Scientist: The site on GldH, a gliding motility lipoprotein from Cytophagales, is mostly strands, with greasy side chains lying among charged ones. How does a nanobody cover such a surface without leaving buried charges unpaired?

The target is: MNNKQKLVKFLKKSLTISSMLVLSVWVLSCDSNAIFKSYEDLKETNWYVKNIPSFTFEVKDETVPYNIYLLIRNASQYPYNNLYVTRYIYGPDGKQISNRLEEVTLFDPKTGKPLGEGLGDIWDHKVLSTRNYMFPKKGKYTIKLKQYMRQDPLPYVMSVGVSVEKPLPPKQ

The starting nanobody, numbered sequentially rather than by an antibody scheme, is: QLQLVESGGGLVQAGGSMRLSCAASGSIINWVSGWHRQAPGKQRELVAAILKGVASYDDSVKGRFTISRDNTKNTVYLQMNSLKVEDTAVYYCARGEPFSPGKLYWGQGTQVTVSS

Predicted structure:
Amino acid sequence: MNNKQKLVKFLKKSLTISSMLVLSVWVLSCDSNAIFKSYEDLKETNWYVKNIPSFTFEVKDETVPYNIYLLIRNASQYPYNNLYVTRYIYGPDGKQISNRLEEVTLFDPKTGKPLGEGLGDIWDHKVLSTRNYMFPKKGKYTIKLKQYMRQDPLPYVMSVGVSVEKPLPPKQ
Amino acid sequence: QLQLVESGGGLVQAGGSMRLSCAASGSIINWVSGWHRQAPGKQRELVAAILKGVASYDDSVKGRFTISRDNTKNTVYLQMNSLKVEDTAVYYCARGEPFSPGKLYWGQGTQVTVSS
Repeated sequence: MNNKQKLVKFLKKSLTISSMLVLSVWVLSCDSNAIFKSYEDLKETNWYVKNIPSFTFEVKDETVPYNIYLLIRNASQYPYNNLYVTRYIYGPDGKQISNRLEEVTLFDPKTGKPLGEGLGDIWDHKVLSTRNYMFPKKGKYTIKLKQYMRQDPLPYVMSVGVSVEKPLPPKQ
Repeated sequence: QLQLVESGGGLVQAGGSMRLSCAASGSIINWVSGWHRQAPGKQRELVAAILKGVASYDDSVKGRFTISRDNTKNTVYLQMNSLKVEDTAVYYCARGEPFSPGKLYWGQGTQVTVSS
């Protein structure tokens, strides 16, 4: 077996090991800390002011804090650097318990660089809305999201959603 | 777990056309679909990506390549026209799971060779 044949054999072995390691890391990187993660696809990538996506989830343990994230998917053609969203929270009795205008930065205003995670011209953002939120009681809660840009419809917003997660344990 | 299988590669003369396919083992409706390529001695580079009606292309292939999808077959296509020798590479399909940072699924690749 000459040096080229040994090198080809070694490269094939290394490529196989690398592929298996990459797959293993992806599987091990799966985060299951969310008690809820859901998103709504926006028809024709347009977010109308009257379209107020609604997300209902159950809080089984009101004695611990939760992190609430907004999920935003946009295309590069989105015409602004930011996105204003009003986030509503409704309790188990159907009453509104929170109403907050939030600003999400989608592109760096100085450089124009997309701030999300992407493939091609499609960008995913997971944006902290509220850290260590305490739900007042057990039960079903509803979070609603309403776009508050001065454009209706707001173009090139592809999906919007919510993730509700327990905080990760401190590092050991 | 999601599996991706590329097909349609091979040898073609410069100026010719070729269509690549990538079939997924599960539904890909809300997943970003993409094609990357890696020429010998070069880094893997994005060629095209699509989700719904939003498609993007690398400048080097714009106007020559078209990405499309068939959701009923869970398959994405890359139509490559006016092929150049510099298009010679291993082509990989990729899928991005929504809101799962750093989590891309890759096919094993298919060789495309453009001869002069």

Colleague: Every structure and binding effect here is computed, not measured.

Scientist: Binder N30 in CDR1 contacts target Y39 and hydrogen-bonds to D41 and R73, while L104 in CDR3 grazes target L119. Are N30G and L104Y likely to reinforce the interaction?

Colleague: No, they are predicted to undermine it. G30 keeps only its backbone bond to target R73, Y104 makes glancing contacts, and binder K52 loses its salt bridge to target D41. Poorer pairing with that acid may contribute.

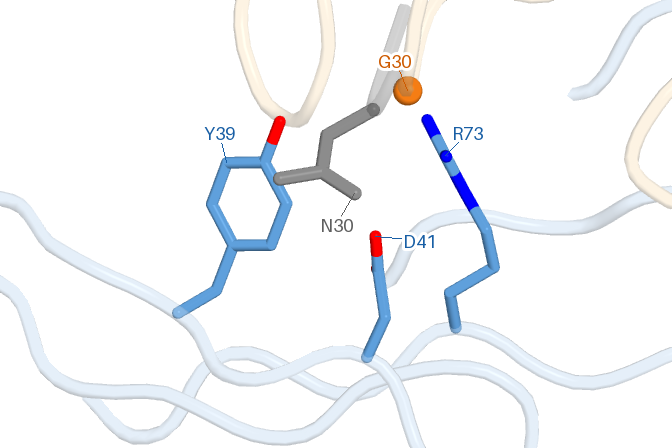
N30G near target Y39, D41 and R73, with the old residue gray, the new orange and the target blue. Throughout, dashed lines are the polar contacts of just the one model drawn; the text follows the consensus of the predictions, so the two can differ.

Scientist: In CDR3, S100 brushes target K37 and Y105 has no steady partner. Is S100E with Y105V worth synthesizing for tighter binding?

Colleague: No, it is expected to bind worse. No reliable pose emerges, so contacts cannot explain why.

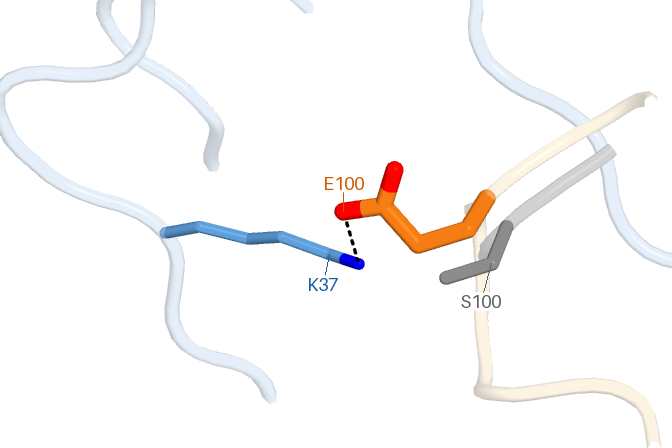
S100E beside target K37.

Scientist: Also in CDR3, P98 rests on target Y39 and R73, while K103 makes no lasting contact. Does binding get worse or better with P98I and K103I?

Colleague: Far worse, by prediction. The pose is uncertain, but proline's ring restricts the backbone, so replacing it might loosen the loop.

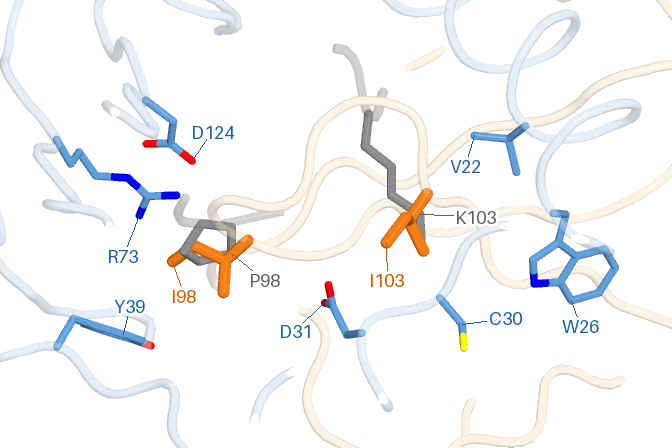
P98I and K103I, with target residues including Y39, R73 and D124.

Scientist: I50 in CDR2 just reaches target I122. Would I50N with P98S bind weaker than the parent, or stronger?

Colleague: Much weaker, as modelled, with no dependable placement. This again fits a role for the proline, though neither design isolates it.

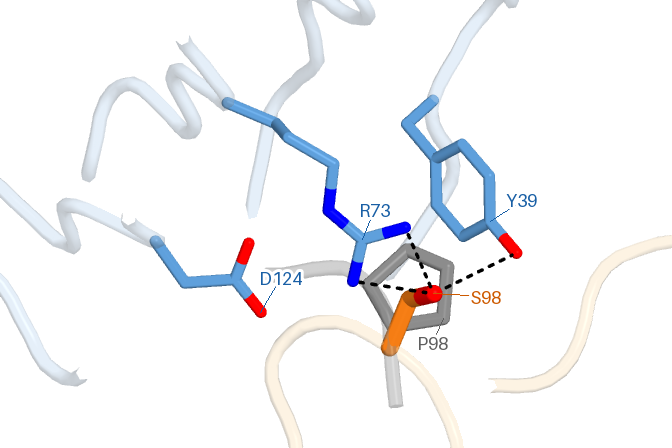
P98S near target Y39, R73 and D124.

Scientist: L51 in CDR2 lies against target R73, I122 and M158. Is L51G likely to reinforce the interaction?

Colleague: No, predicted binding stays about the same, and the parent stands. The pose shifts and G51 only skims target I122. New CDR3 contacts with target K37, E117 and L119 may offset the lost packing.

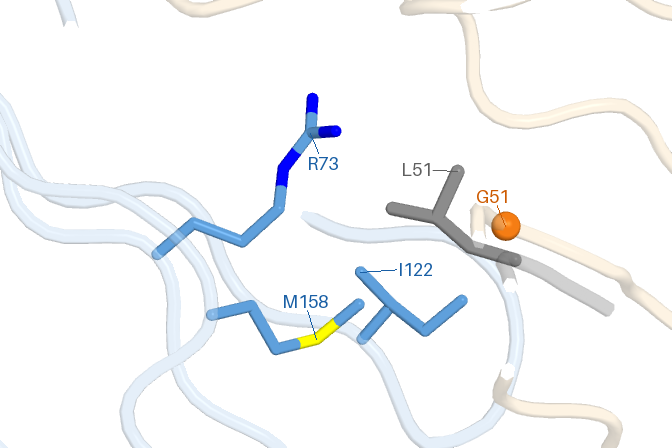
L51G near target R73, I122 and M158.

Scientist: In CDR3, G102 lightly touches target E117, as L104 does target L119. Is G102P with L104I worth making?

Colleague: No, expect weaker binding. P102 settles against target E117, I104 stays peripheral, and binder S56 gains a hydrogen bond to target D121. These contacts don't explain the decline.

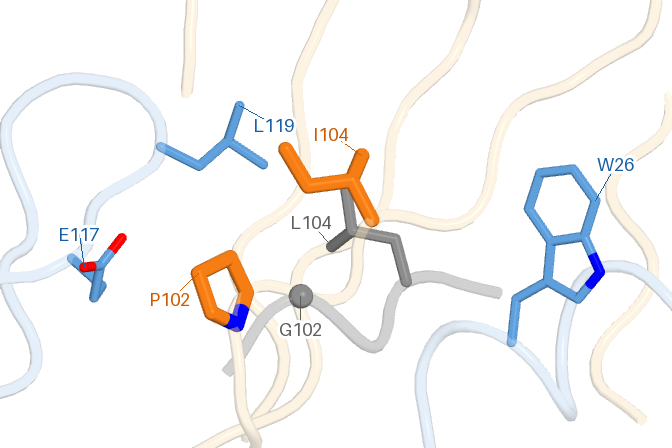
G102P and L104I with target W26, E117 and L119.

Scientist: S33 in CDR1 grazes target L119, and K52 in CDR2 forms that salt bridge with target D41. Is binding worse or better with S33M and K52G?

Colleague: Worse, the prediction says. The pose is unresolved, but glycine cannot pair with an acid as lysine does, which may matter.

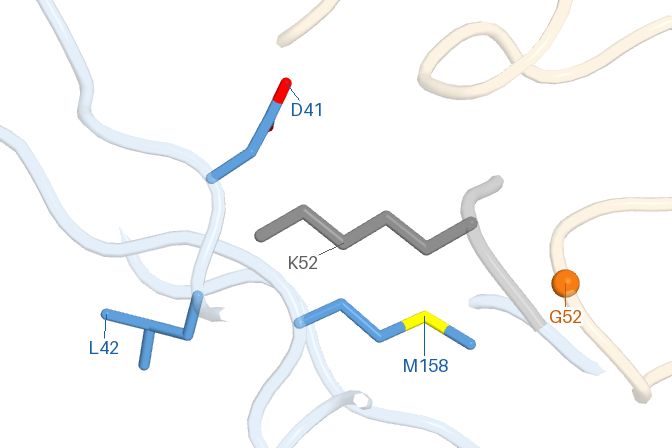
K52G near target D41, L42 and M158.

Scientist: Binder I50 skims target I122, and binder L51 rests on target R73, I122 and M158. Would I50Y with L51I bind weaker or stronger?

Colleague: Much weaker, as computed, and without a trustworthy pose. Since asparagine at 50 also appears in a poor design, CDR2 may need that isoleucine to hold its shape, though neither design isolates it.

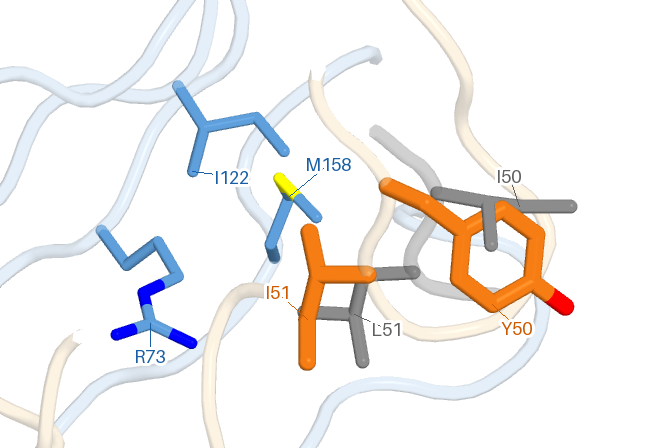
L51I and I50Y near target R73, I122 and M158.

Scientist: V32 in CDR1 sits against target L119 and I122. Is V32P with K52G likely to reinforce the interaction?

Colleague: No, it is predicted to undermine it severely, leaving the placement unclear. The missing lysine is again a suspect, but the two changes cannot be separated here.

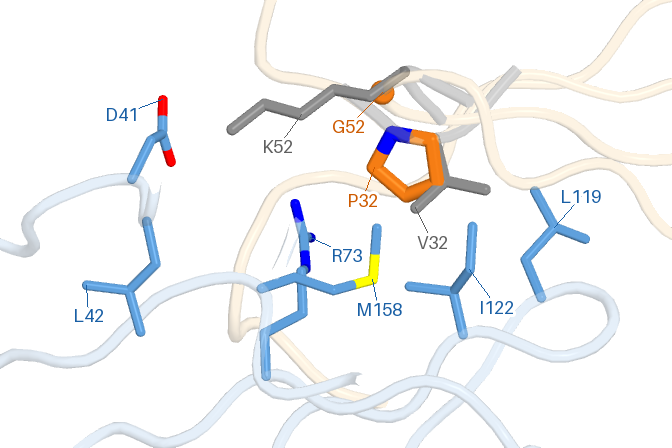
V32P and K52G laid onto the parent's pose, near target D41, L119 and I122.

Scientist: Binder N30 meets target Y39, D41 and R73, whereas binder Y105 holds nothing steadily. Is N30Y with Y105I worth synthesizing?

Colleague: No, expect far worse binding. There is no convincing pose, though tyrosine, like glycine, may be a poor partner for target D41 here.

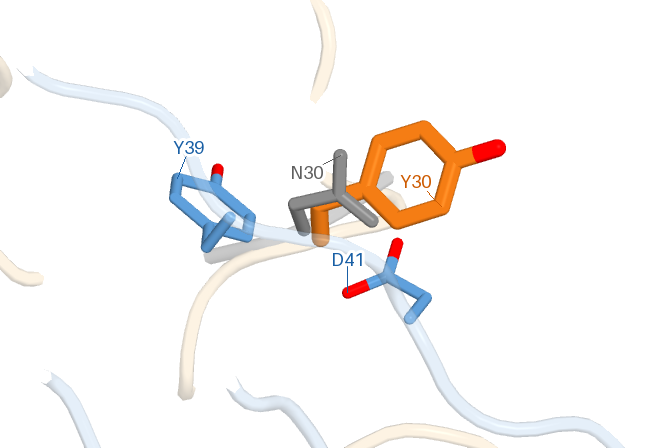
N30Y laid onto the parent's pose, beside target Y39 and D41.

Scientist: V54 in CDR2 contacts target A75 and M158, and binder G102 brushes target E117. Does binding get worse or better with V54I and G102R?

Colleague: Far better, by prediction, and this becomes the parent. I54 keeps both contacts and adds target I122 and Y156, while R102 finds no stable partner. Isoleucine's extra carbon plausibly fills a hydrophobic patch, although neither change is tested alone.

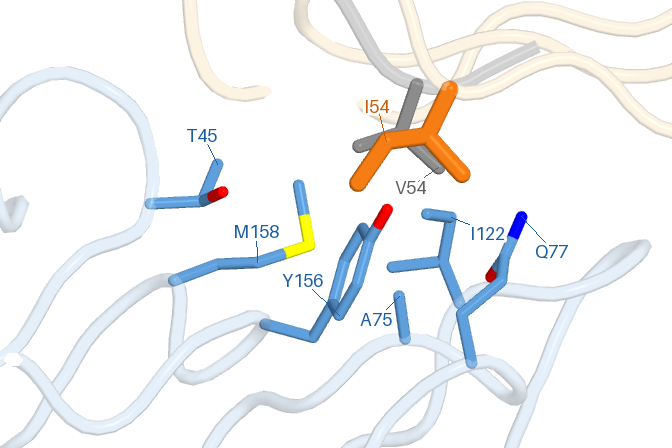
V54I among target A75, I122, Y156 and M158.

Scientist: G96 in CDR3 has no regular target contact. Would G96R bind weaker than this parent, or stronger?

Colleague: Stronger, as modelled, so it carries forward. R96 lies along target E117, G118 and L119, and binder L104 closes onto L119. The long side chain probably covers surface that glycine leaves bare.

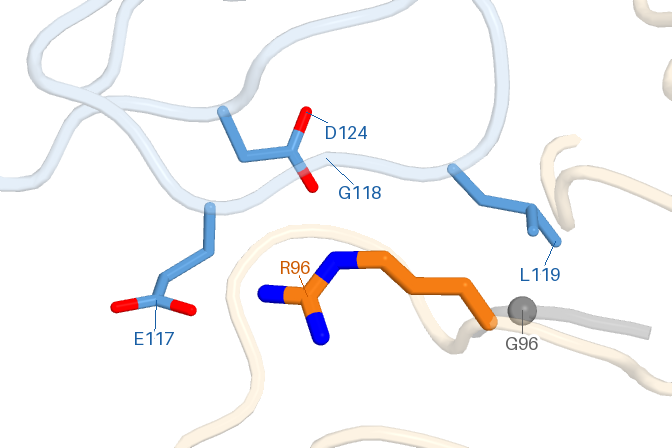
G96R near target E117, G118, L119 and D124.

Scientist: Binder N30 still hydrogen-bonds to target D41, and V32 leans on target L119 and I122. Are N30R and V32P likely to reinforce the interaction?

Colleague: Yes, that is the prediction, and both join the parent. R30 forms a salt bridge with target D41 and bonds to Y39's backbone. P32 adds contact with target R73, and binder R96 gains a salt bridge to target E117 and a bond to G118's backbone. Charge pairing may explain the gain, and proline seems to fit in this setting.

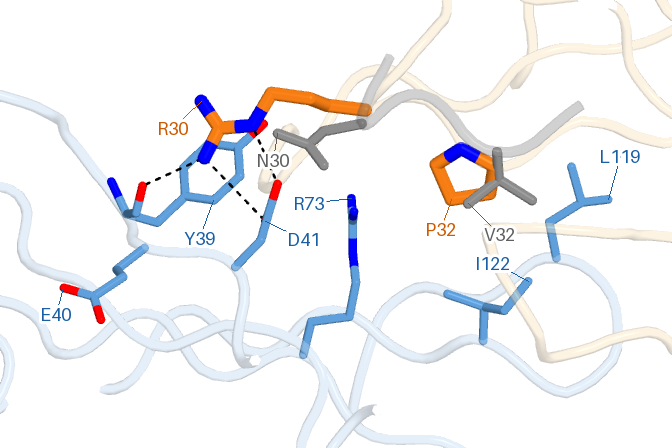
N30R and V32P near target Y39, D41, R73, L119 and I122.

Scientist: In CDR2, A49 touches target L119, and L51 meets target R73, I122 and M158. Is A49M with L51M worth making?

Colleague: No, it is expected to bind far worse. M49 adds target I122, but M51 loses target R73, and binder I54 loses target A75, I122 and Y156. The longer chains may push I54 off its patch.

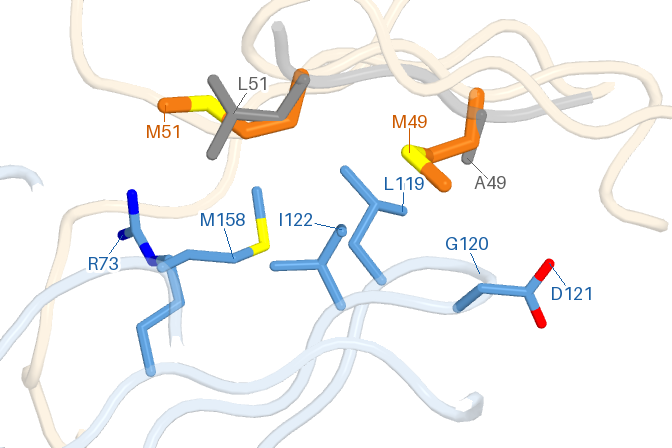
L51M and A49M near target R73, L119, I122 and M158.

Scientist: G34 in CDR1 skims target L119, and S56 in CDR2 hydrogen-bonds to target D121's backbone. Is binding worse or better with G34Y and S56A?

Colleague: Far worse, as computed. A56 lacks that bond, and Y34 takes up target L119 while binder P32 and A49 lose it. Crowding and the missing hydroxyl could both contribute.

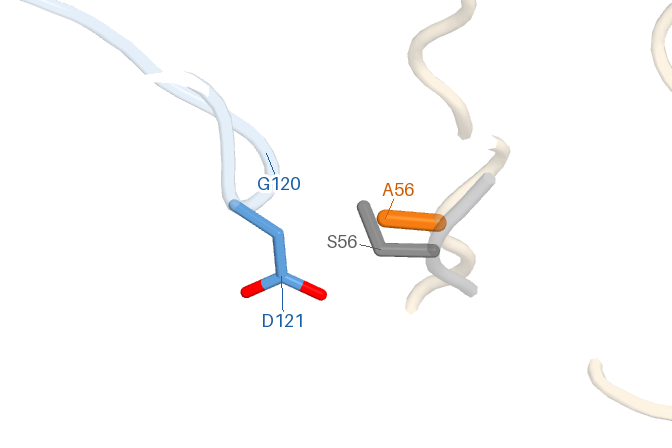
S56A beside target G120 and D121.

Scientist: With binder S56 bonded to target D121 and L104 against target L119, would S56F plus L104Y bind weaker or stronger?

Colleague: Weaker, by prediction. F56 contacts target G120 and D121 without the hydrogen bond, and Y104 trades packing on target L119 for a bond to G118's backbone. Either loss might be responsible.

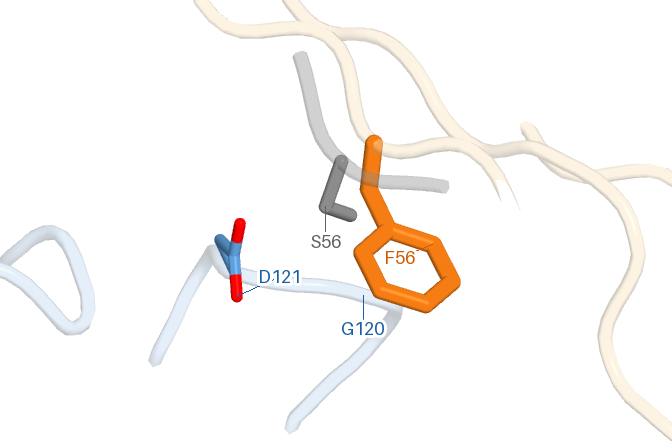
S56F beside target G120 and D121.

Scientist: Binder R96 pairs with target E117. F99 in CDR3 nestles among target Y39, L71, I72, R73, D124 and H125, with backbone bonds to K37 and D124. Are R96Y and F99Y likely to reinforce the interaction?

Colleague: No, predicted binding falls sharply. Y96 loses the salt bridge. Y99 bonds to the backbones of target I72 and R73 but loses its bond to D124. The lost charge or the cost of burying a hydroxyl could explain it.

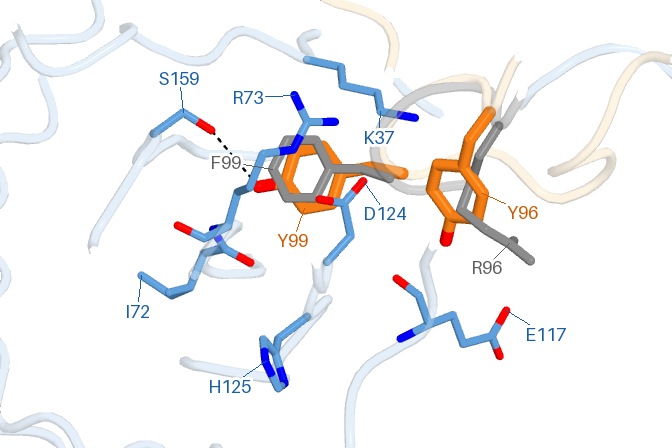
F99Y and R96Y near target K37, I72, R73, E117 and D124.

Scientist: Which design is best overall?

Colleague: The one carrying N30R, V32P, V54I, G96R and G102R. It is predicted to bind far better than the start, with a confidently modelled interface.

Its sequence is: QLQLVESGGGLVQAGGSMRLSCAASGSIIRWPSGWHRQAPGKQRELVAAILKGIASYDDSVKGRFTISRDNTKNTVYLQMNSLKVEDTAVYYCARREPFSPRKLYWGQGTQVTVSS

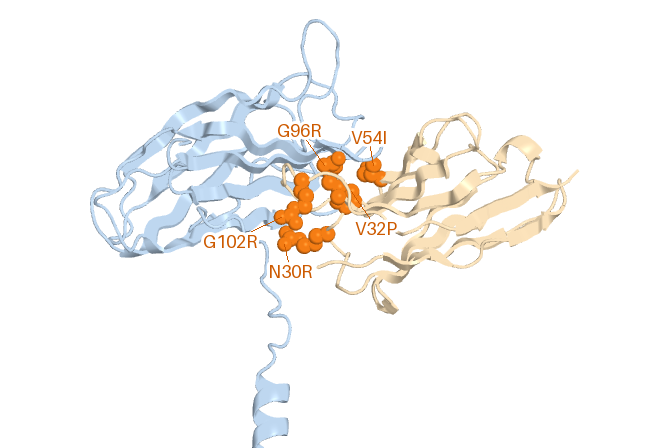
The final complex, target pale blue and binder pale orange, with side chains that differ from the start as orange spheres.

Scientist: So what does this target want from a binder?

Colleague: The predictions favor hydrophobic packing combined with paired charges. That means isoleucine at binder position 54 against target A75, I122, Y156 and M158, phenylalanine at 99 beside target Y39 and L71, and arginines at 30 and 96 facing target D41 and E117. They also favor keeping binder P32, P98, L104 and the hydroxyl of S56.

They disfavor bulk at binder positions 34 and 49, glycine or tyrosine at 30, glycine at 52, and asparagine or tyrosine at 50. Those warnings come from paired changes, so each remains tentative.